# Fitting a nanobody to the helical face of a PIN domain protein

A helical surface that mixes exposed hydrophobic side chains with amides and carboxylates poses a double problem: a binder has to cover the greasy parts without stranding the polar groups beside them. Here that surface belonged to a PIN domain-containing protein from Pseudomonadota, and the binder was a nanobody.

Target sequence: MSAASTLVLLDTNAYLRLAKRVRPMLGVGFGQKNYVLTILKDVEEEVHRSGALKFKFPWFDGEDLAAERVAKQVRLSADEKGQLEAAQSVLRGWVLTNPTVYTTAGRSPPSSTDCRVLAFGQIRDAIVVTDDLGMHKLAQDFGIAVWHGHELLKKMLTAKLITNEQVKSIFEALELNGDLTETWRQAKHIAFLKLFGRG

Starting nanobody: EVQLVESGGGLVKPGGSLRLSCAASGFTGPPSFEAWFRQAPGKEREFVSAILLGIFTAYADSVKGRFTISRDNAKNSLYLQMNSLRAEDTAVYYCAAQEGKDGKLLLKYWGQGTLVTVSS

This is the structural model for those sequences.
């Protein structure tokens, strides 16, 4: 007998921060709620559209990872696609009507693609993983479940899907790449106290 | 059973006004989220306006300042006041609503639509 799964949808950056060091990652159940990580195919399009992302993450198109994404990305029925597009449009319209609410520290408010990711959370009762603070605010306003990347990382570690050494390697890579945001830095010494101490 | 019925569409000259209504029945409580969408011939359905909890509103850029969404809780009806109409506003207009339990964007219920034609 299989337990019902809880989908966890990674945005592009959340995927890119983990995929090099967590293999296999997509479609693997973990934790008591049987979390299963997935992506939309939009991740493929977003990385391929961006020369900066392709340059920074040249491993993205490696055969094993590409095959994993093809096999494990979300598949939507025609009805689900219609519901997703409607929800995406509402979220985007809301952002455009209230842009200062969703503009954090001078960053652009959630894009149409960001709204599609959040809309998926509504359609499938999925948890969305993103570190974008505008997306967090929008998710809060519409009751969409959202985690920061470090929250996902902690749940994976607690469920023994990843090791202490993998966690240390991920934090090291974020620091070297200039991607260790203040929220990740704080989590390092609070949520990951056993590994890193108080700092 | 939940039903949404739009009315108020018709033919109007550019610069004119129309008021669309959406009568809701069968909800167990007031909807927490309601919206208007439109679909022009040969085009995808697009967002027009939404209202959350009866008070927080949003509008597509193309209609902002010309259209006003409102709701009458006593009549359980949603309205769209459309002013300064343009030819590009020609479309079938649909109302949609979320079940009235939470803030989720699951616009489960849709009306059949009402045609608005803006033409000389």
């Amino acid at each position: 007998m299989s337990a019902a799964s809880t989908l966890v949808l990674l945005d592009t950056n959340a995927y890119l921060r983990l995929a090099k060091r967590v293999r296999p990652m997509l479609g693997v159940g973990f934790g008591q709620k049987n979390y299963v990580l997935t992506i939309l195919k939009d991740v493929e399009e977003e990385v391929h559209r961006s020369g900066a992302l392709k340059f920074k993450f040249p491993w993205f198109d490696g055969e094993d990872l590409a095959a994993e994404r093809v096999a494990k990305q979300v598949r939507l029925s025609a009805d689900e696609k219609g519901q997703l597009e409607a929800a995406q449009s509402v979220l985007r319209g809301w952002v455009l009507t209230n842009p200062t609410v969703y503009t954090t520290a001078g960053r652009s408010p959630p894009s149409s693609t960001d709204c599609r990711v959040l809309a998926f959370g509504q359609i499938r009762d999925a948890i969305v993983v993103t570190d974008d603070l505008g997306m967090h605010k929008l998710a809060q306003d519409f009751g969409i479940a959202v985690w920061h990347g470090h929250e996902l990382l902690k749940k994976m570690l607690t469920a023994k899907l990843i090791t202490n050494e993998q966690v240390k390697s991920i934090f090291e890579a974020l620091e070297l790449n200039g991607d260790l945001t203040e929220t990740w830095r704080q989590a390092k010494h609070i949520a990951f106290l056993k590994l890193f101490g108080r700092g | 059973e939940v039903q949404l019925v739009e009315s108020g569409g018709g033919l109007v000259k550019p610069g004119g006004s129309l008021r669309l209504s959406c009568a809701a029945s069968g909800f167990t409580g007031p909807p927490s989220f309601e919206a208007w969408f439109r679909q022009a011939p040969g085009k995808e359905r697009e967002f027009v306006s939404a209202i959350l909890l009866g008070i927080f509103t949003a509008y597509a850029d193309s209609v902002k300042g010309r259209f006003t969404i409102s709701r009458d809780n006593a009549k359980n009806s949603l309205y769209l006041q459309m002013n300064s109409l343009r030819a590009e506003d020609t479309a079938v207009y649909y109302c949609a609503a979320q079940e009235g339990k939470d803030g989720k964007l699951l616009l489960k219920y849709w009306g059949q639509g009402t045609l608005v034609t803006v033409s000389s």

All structures and binding outcomes described here were computed by a predictive model, not measured. Numbering is sequential along each chain and follows no antibody scheme.

Initially, the nanobody's F33, F37 and F47 gathered around target V90, while L52, F56 and A58 in CDR2 lay against target W94. CDR3 reached target Q122, D125 and F142.

## Step 1: F56R/K104G/L105A

F56R/K104G/L105A gave a predicted gain and became the running best. R56 still lay against target W94, but added a hydrogen bond to Y102 and a salt bridge to D141, neither available to phenylalanine. In CDR3, G104 traded a salt bridge with target D125 for a backbone hydrogen bond to Q122, and A105 surrendered most of the leucine's contacts. No single change could be credited.

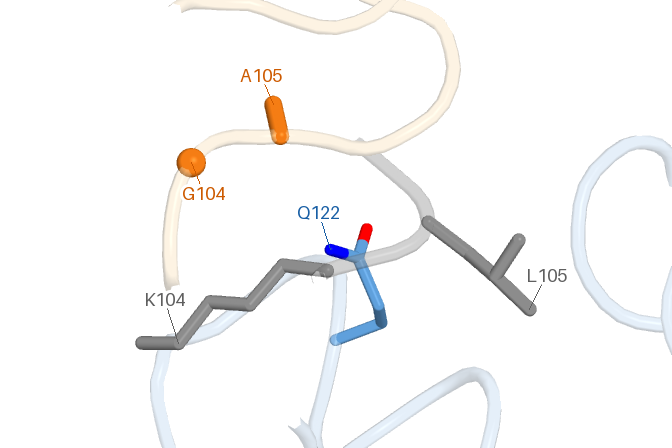
L105A and K104G near target Q122, with the old binder laid onto the new pose, old side chains gray, new ones orange and target residues blue. Throughout, dashed lines are the polar contacts of just the one model drawn; the discussion ignores those that don't recur across predictions.

## Step 2: Q98R

Q98R in CDR3 was predicted to be advantageous and was kept. The glutamine had only grazed target Q122, whereas arginine hydrogen-bonded to the backbone of target F142, probably helped by its longer reach.

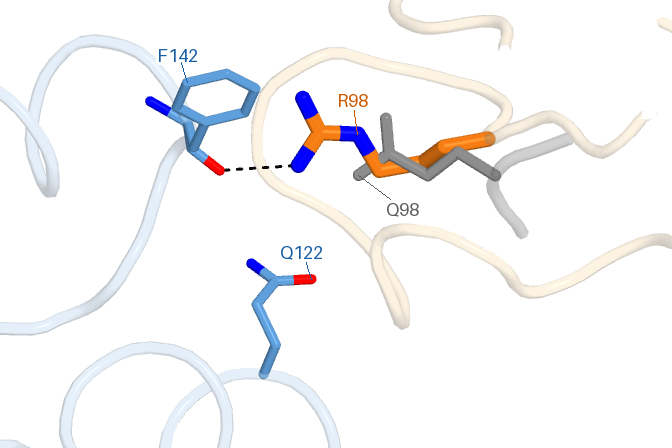
Q98R with target Q122 and F142.

## Step 3: L52N/K101S/G103R

L52N/K101S/G103R was predicted to be tolerated, but did not displace the running best. N52 retained target W94 while losing the leucine's contacts with D141 and F142, and binder F33 also settled against W94. Neither CDR3 position touched the target steadily.

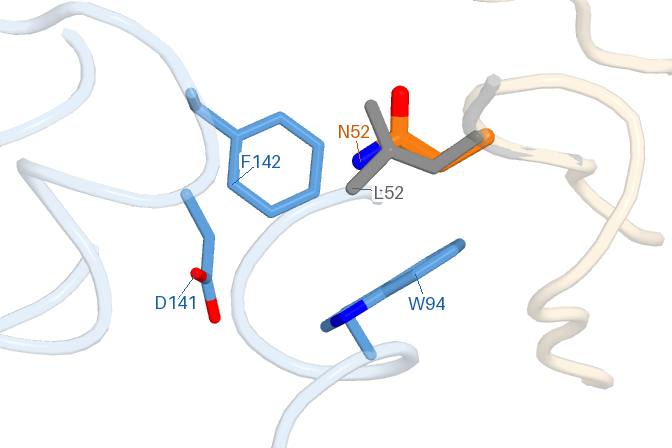
L52N with target W94, D141 and F142.

## Step 4: A58G

A58G brought a predicted loss and was dropped. The alanine methyl had rested on target W94 and T97, which glycine hardly reached. A new backbone hydrogen bond from binder T57 to target N98 apparently did not compensate here.

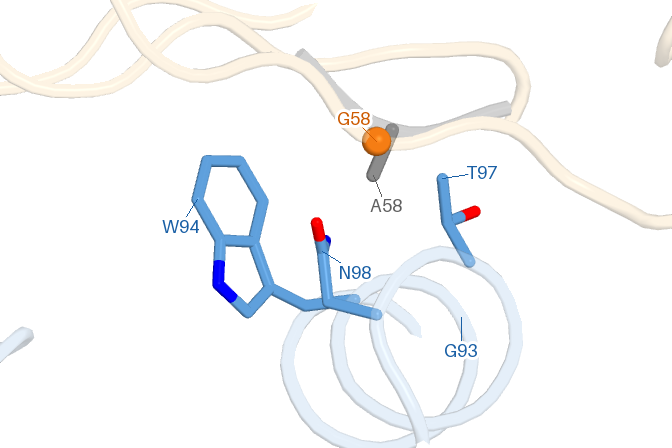
A58G with target G93, W94, T97 and N98.

## Step 5: G103R

Alone, G103R was predicted to be neutral and was not kept. The CDR3 glycine had no steady partner, and arginine merely brushed target Q122 and G143.

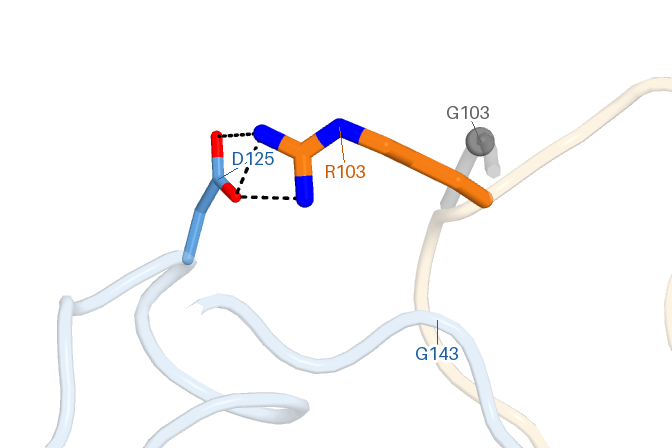
G103R with target D125 and G143.

## Step 6: L53S

The prediction for L53S was essentially unchanged, so the running best stood. Neither side chain at this CDR2 position engaged the target steadily.

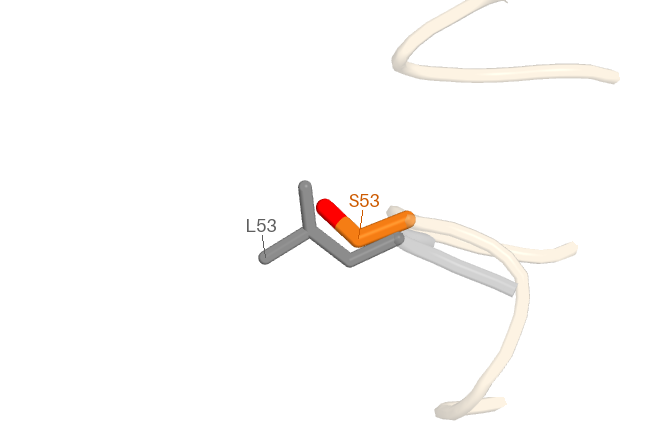
L53S, with no target residue close enough to draw.

## Step 7: E34M/A58G/L107F

E34M/A58G/L107F was predicted to be severely damaging. M34 in CDR1 made no steady target contact, and G58 again loosened the packing on target W94 and T97. In CDR3, F107 kept target V90 but exchanged A86 for A87. These modest shifts did not explain so large a loss.

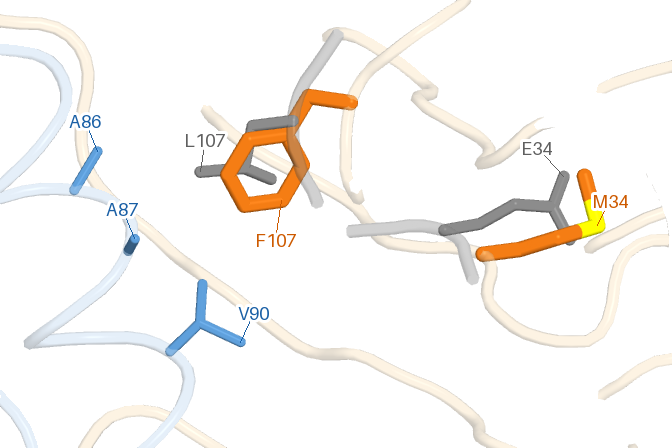
L107F and E34M with target A86, A87 and V90.

## Step 8: L52N/L107F

A large predicted loss followed L52N/L107F. The two leucines had covered target W94, D141, F142, A86 and V90, but the variant could not be placed reliably. Since step 3 had tolerated N52, suspicion fell on F107, or on the pairing, in this background.

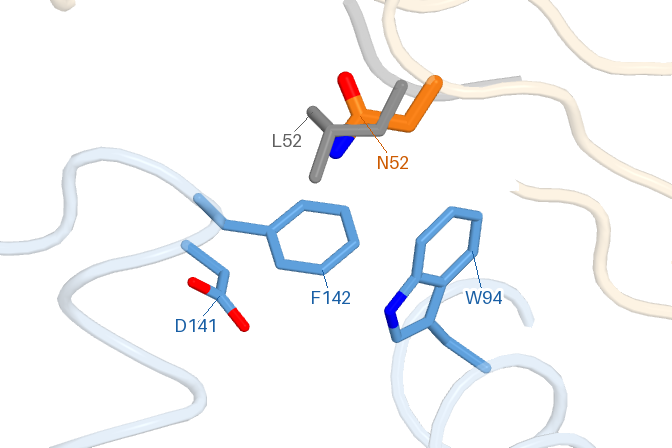
L52N with target W94, D141 and F142.

## Step 9: F33H/R98K/K101D

F33H/R98K/K101D was predicted to be very damaging, leaving no trustworthy pose. Binder F33 in CDR1 had contacted target V90 and F142, and binder R98 had bonded to the F142 backbone. A more polar ring and a shorter donor might have weakened both, although the charge reversal at binder position 101 could also have mattered.

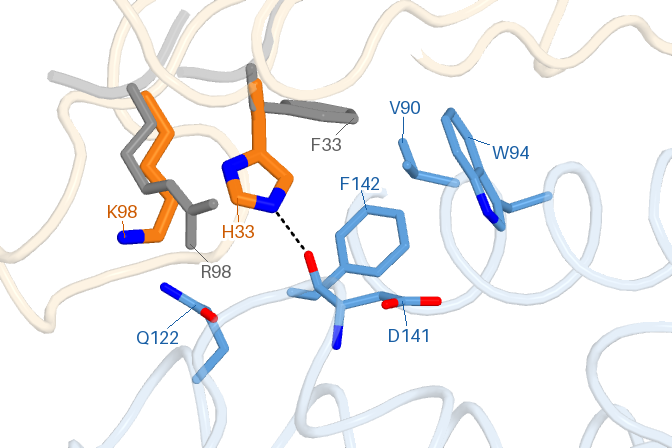
F33H and R98K with target V90, W94, Q122, D141 and F142.

## Step 10: E34M/A58G/G103R

E34M/A58G/G103R produced a predicted gain, and all three changes were carried forward. Their own contacts explained little: M34 had no steady ones, G58 skimmed target G93, W94 and T97, and R103 grazed target G143. Elsewhere, binder T57 made a backbone hydrogen bond to target N98, while binder K64 bonded to the backbone of target L96 and leaned on T97. The T57 bond had also appeared in steps 4 and 7, so the K64 contacts seemed the likelier explanation.

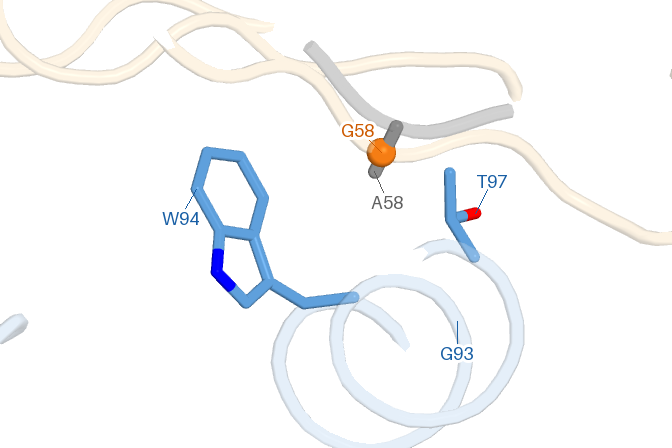
A58G with target G93, W94 and T97.

## Step 11: Y59T/R103S/L106Y

With Y59T/R103S/L106Y came a large predicted loss. T59 in CDR2 preserved the backbone bond to target T97, and S103 gave up only a glancing contact. In CDR3, however, L106 had nestled against target Q122 and F142, with a backbone bond to Q122. The bulkier tyrosine lay on target Q83 and I123 instead, plausibly the main cost.

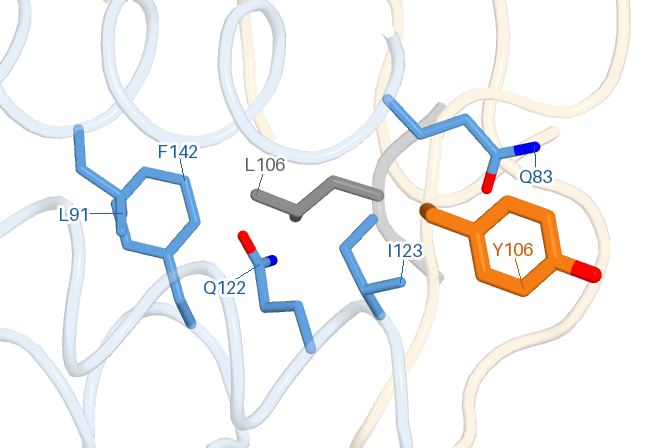
L106Y with target Q83, L91, Q122, I123 and F142.

## Step 12: L106N/L107I

L106N/L107I was likewise predicted to be severely damaging. N106 left target Q122 and F142 for I123, while the beta-branched I107 lost target V90 and scarcely reached A86. Both replacements of binder L106 had now abandoned the same site, suggesting that leucine suited it, though neither was tested alone.

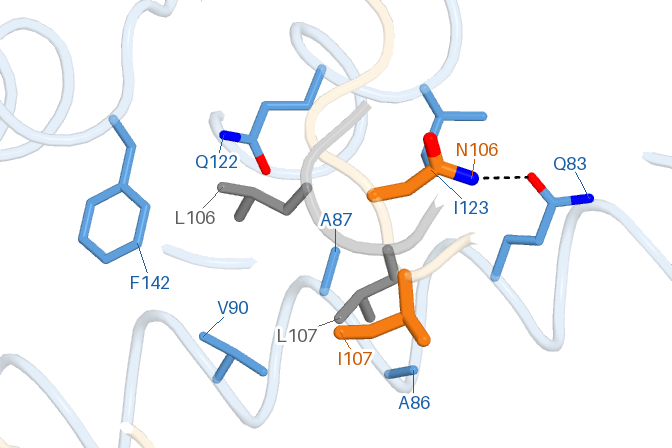
L106N and L107I with target A86, V90, Q122, I123 and F142.

## Step 13: A50F/R56V

A50F/R56V in CDR2 led to a large predicted loss. Both original residues had contacted target W94, and the variant had no dependable pose. Phenylalanine may have crowded a space that fitted a methyl, and valine may have been too short to cover the indole.

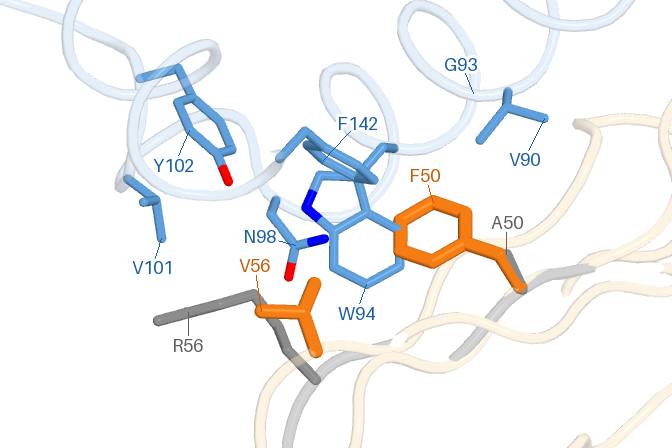
R56V and A50F, laid onto the earlier design's pose, with target V90, W94, N98 and Y102.

## Step 14: G29I

G29I in CDR1 was predicted to be tolerated, without gain, and was set aside. Neither residue contacted the target steadily. Elsewhere, binder R56 regained its hydrogen bond to target Y102, and binder L52 slipped off target F142.

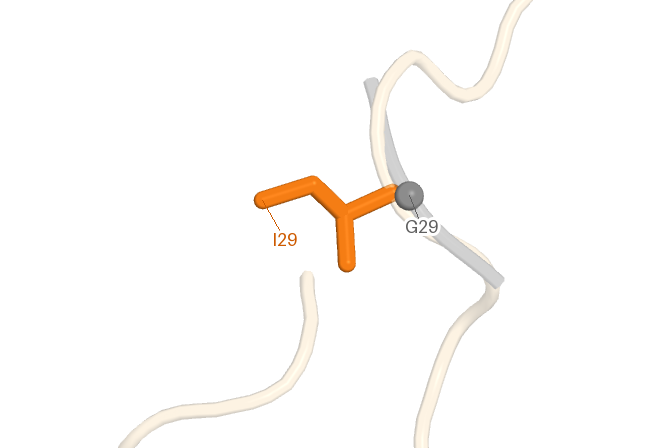
G29I, with no target residue near enough to show.

## Step 15: L52W/T57W/Y59S

L52W/T57W/Y59S was predicted to be highly damaging. The nanobody adopted a different pose, with W52 leaving target W94 for a patch including A87, V90 and L91. The backbone bonds from binder positions 57 and 59 to target N98 and T97 vanished, and S59 bonded to target S89 instead. Two added indoles may have been too bulky for the earlier CDR2 arrangement.

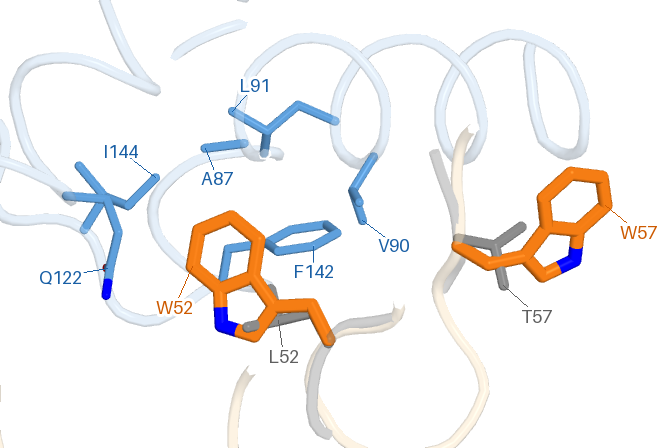
L52W and T57W, with the old binder laid onto the new pose, near target A87, V90, L91, Q122 and F142.

## Step 16: L52E

L52E alone gave a predicted loss. Glutamate kept target W94 but lost D141 and F142. Asparagine had shed the same contacts without an overall penalty in step 3, so the likelier problem was a negative charge near target D141.

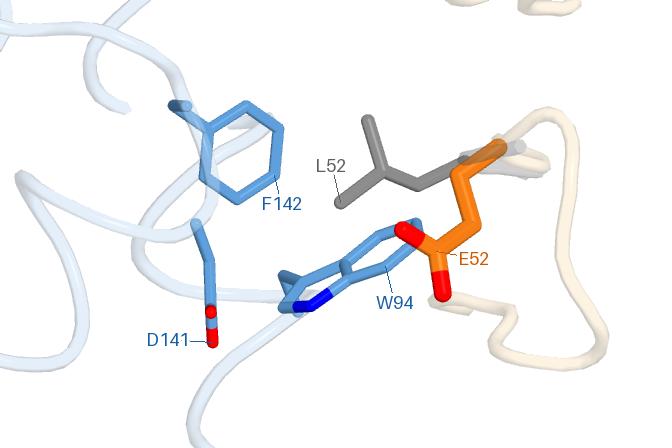
L52E with target W94, D141 and F142.

## Step 17: L52N/L107F

L52N/L107F was now predicted to be advantageous and became the running best. N52 retained only target W94, and F107 only target V90. Binder F33 moved off target V90 onto W94 and D141, perhaps taking over the leucine's role, and binder R98 gained a hydrogen bond to target Q122. The background differed from step 8 only by E34M/A58G/G103R, though the contacts did not reveal how that reversed the outcome.

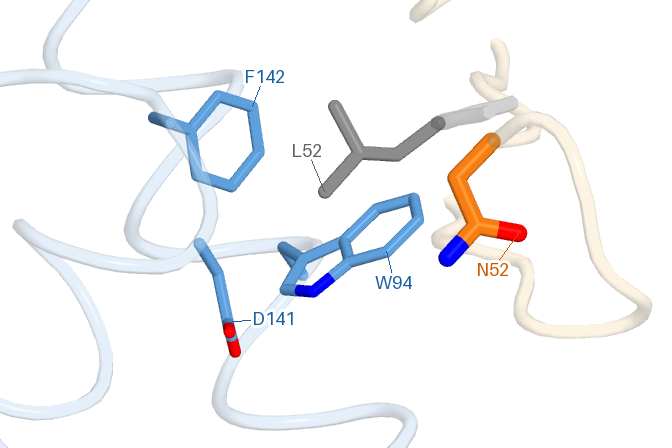
L52N with target W94, D141 and F142.

## Step 18: F33H/A50M/F107W

F33H/A50M/F107W caused a large predicted loss and was discarded. Binder F33 and A50 had both rested on target W94, and binder F107 on target V90. A more polar ring and two larger side chains might have disrupted that fit, but without a reliable pose the cause stayed unresolved.

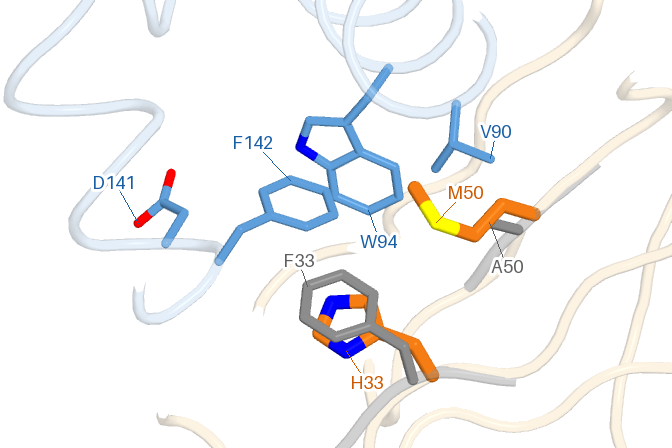
F33H and A50M with target V90, W94, D141 and F142.

## The resulting design

The overall best came from step 17, a large predicted gain over the start. It carried E34M/L52N/F56R/A58G/Q98R/G103R/K104G/L105A/L107F.

Final nanobody: EVQLVESGGGLVKPGGSLRLSCAASGFTGPPSFMAWFRQAPGKEREFVSAINLGIRTGYADSVKGRFTISRDNAKNSLYLQMNSLRAEDTAVYYCAAREGKDRGALFKYWGQGTLVTVSS

Its interface was confidently predicted and included a salt bridge from binder R103 to target D125, although binder E44 remained near the like charge of target E85.

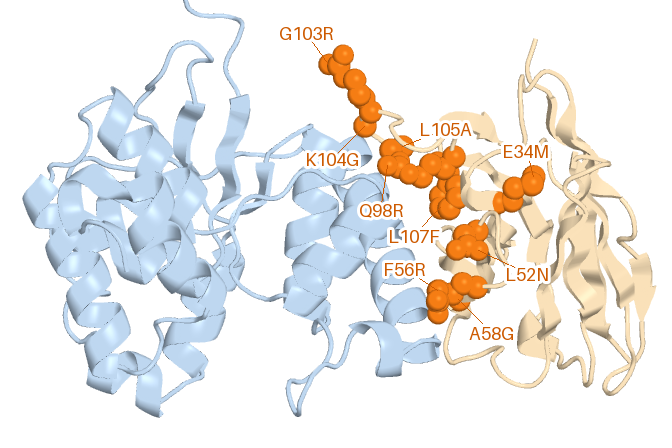
The whole final complex, with the target pale blue, the binder pale orange and side chains that differ from the start as orange spheres.

## What this target wants from a binder

The predictions favored hydrophobic cover for target V90, supplied by binder F37, F47, L106 and F107. Around target W94 they favored an aromatic F33, a small A50, a long R56 and an uncharged, medium-sized residue at binder position 52.

Hydrogen bonds secured the modelled edges. Binder T57 and Y59 made backbone bonds to target N98 and T97, and CDR3 made others to target Q122. Arginine at binder position 98, reaching the target F142 backbone, was the only change to give a predicted gain alone.

The predictions disfavored an acid at binder position 52, along with combinations that added bulk at 50, 52 or 57, or replaced F33 or L106. Changes at 29 and 53 offered nothing. A58G and L52N/L107F each appeared in both predicted losses and gains, so they should be judged in the sequence that will carry them.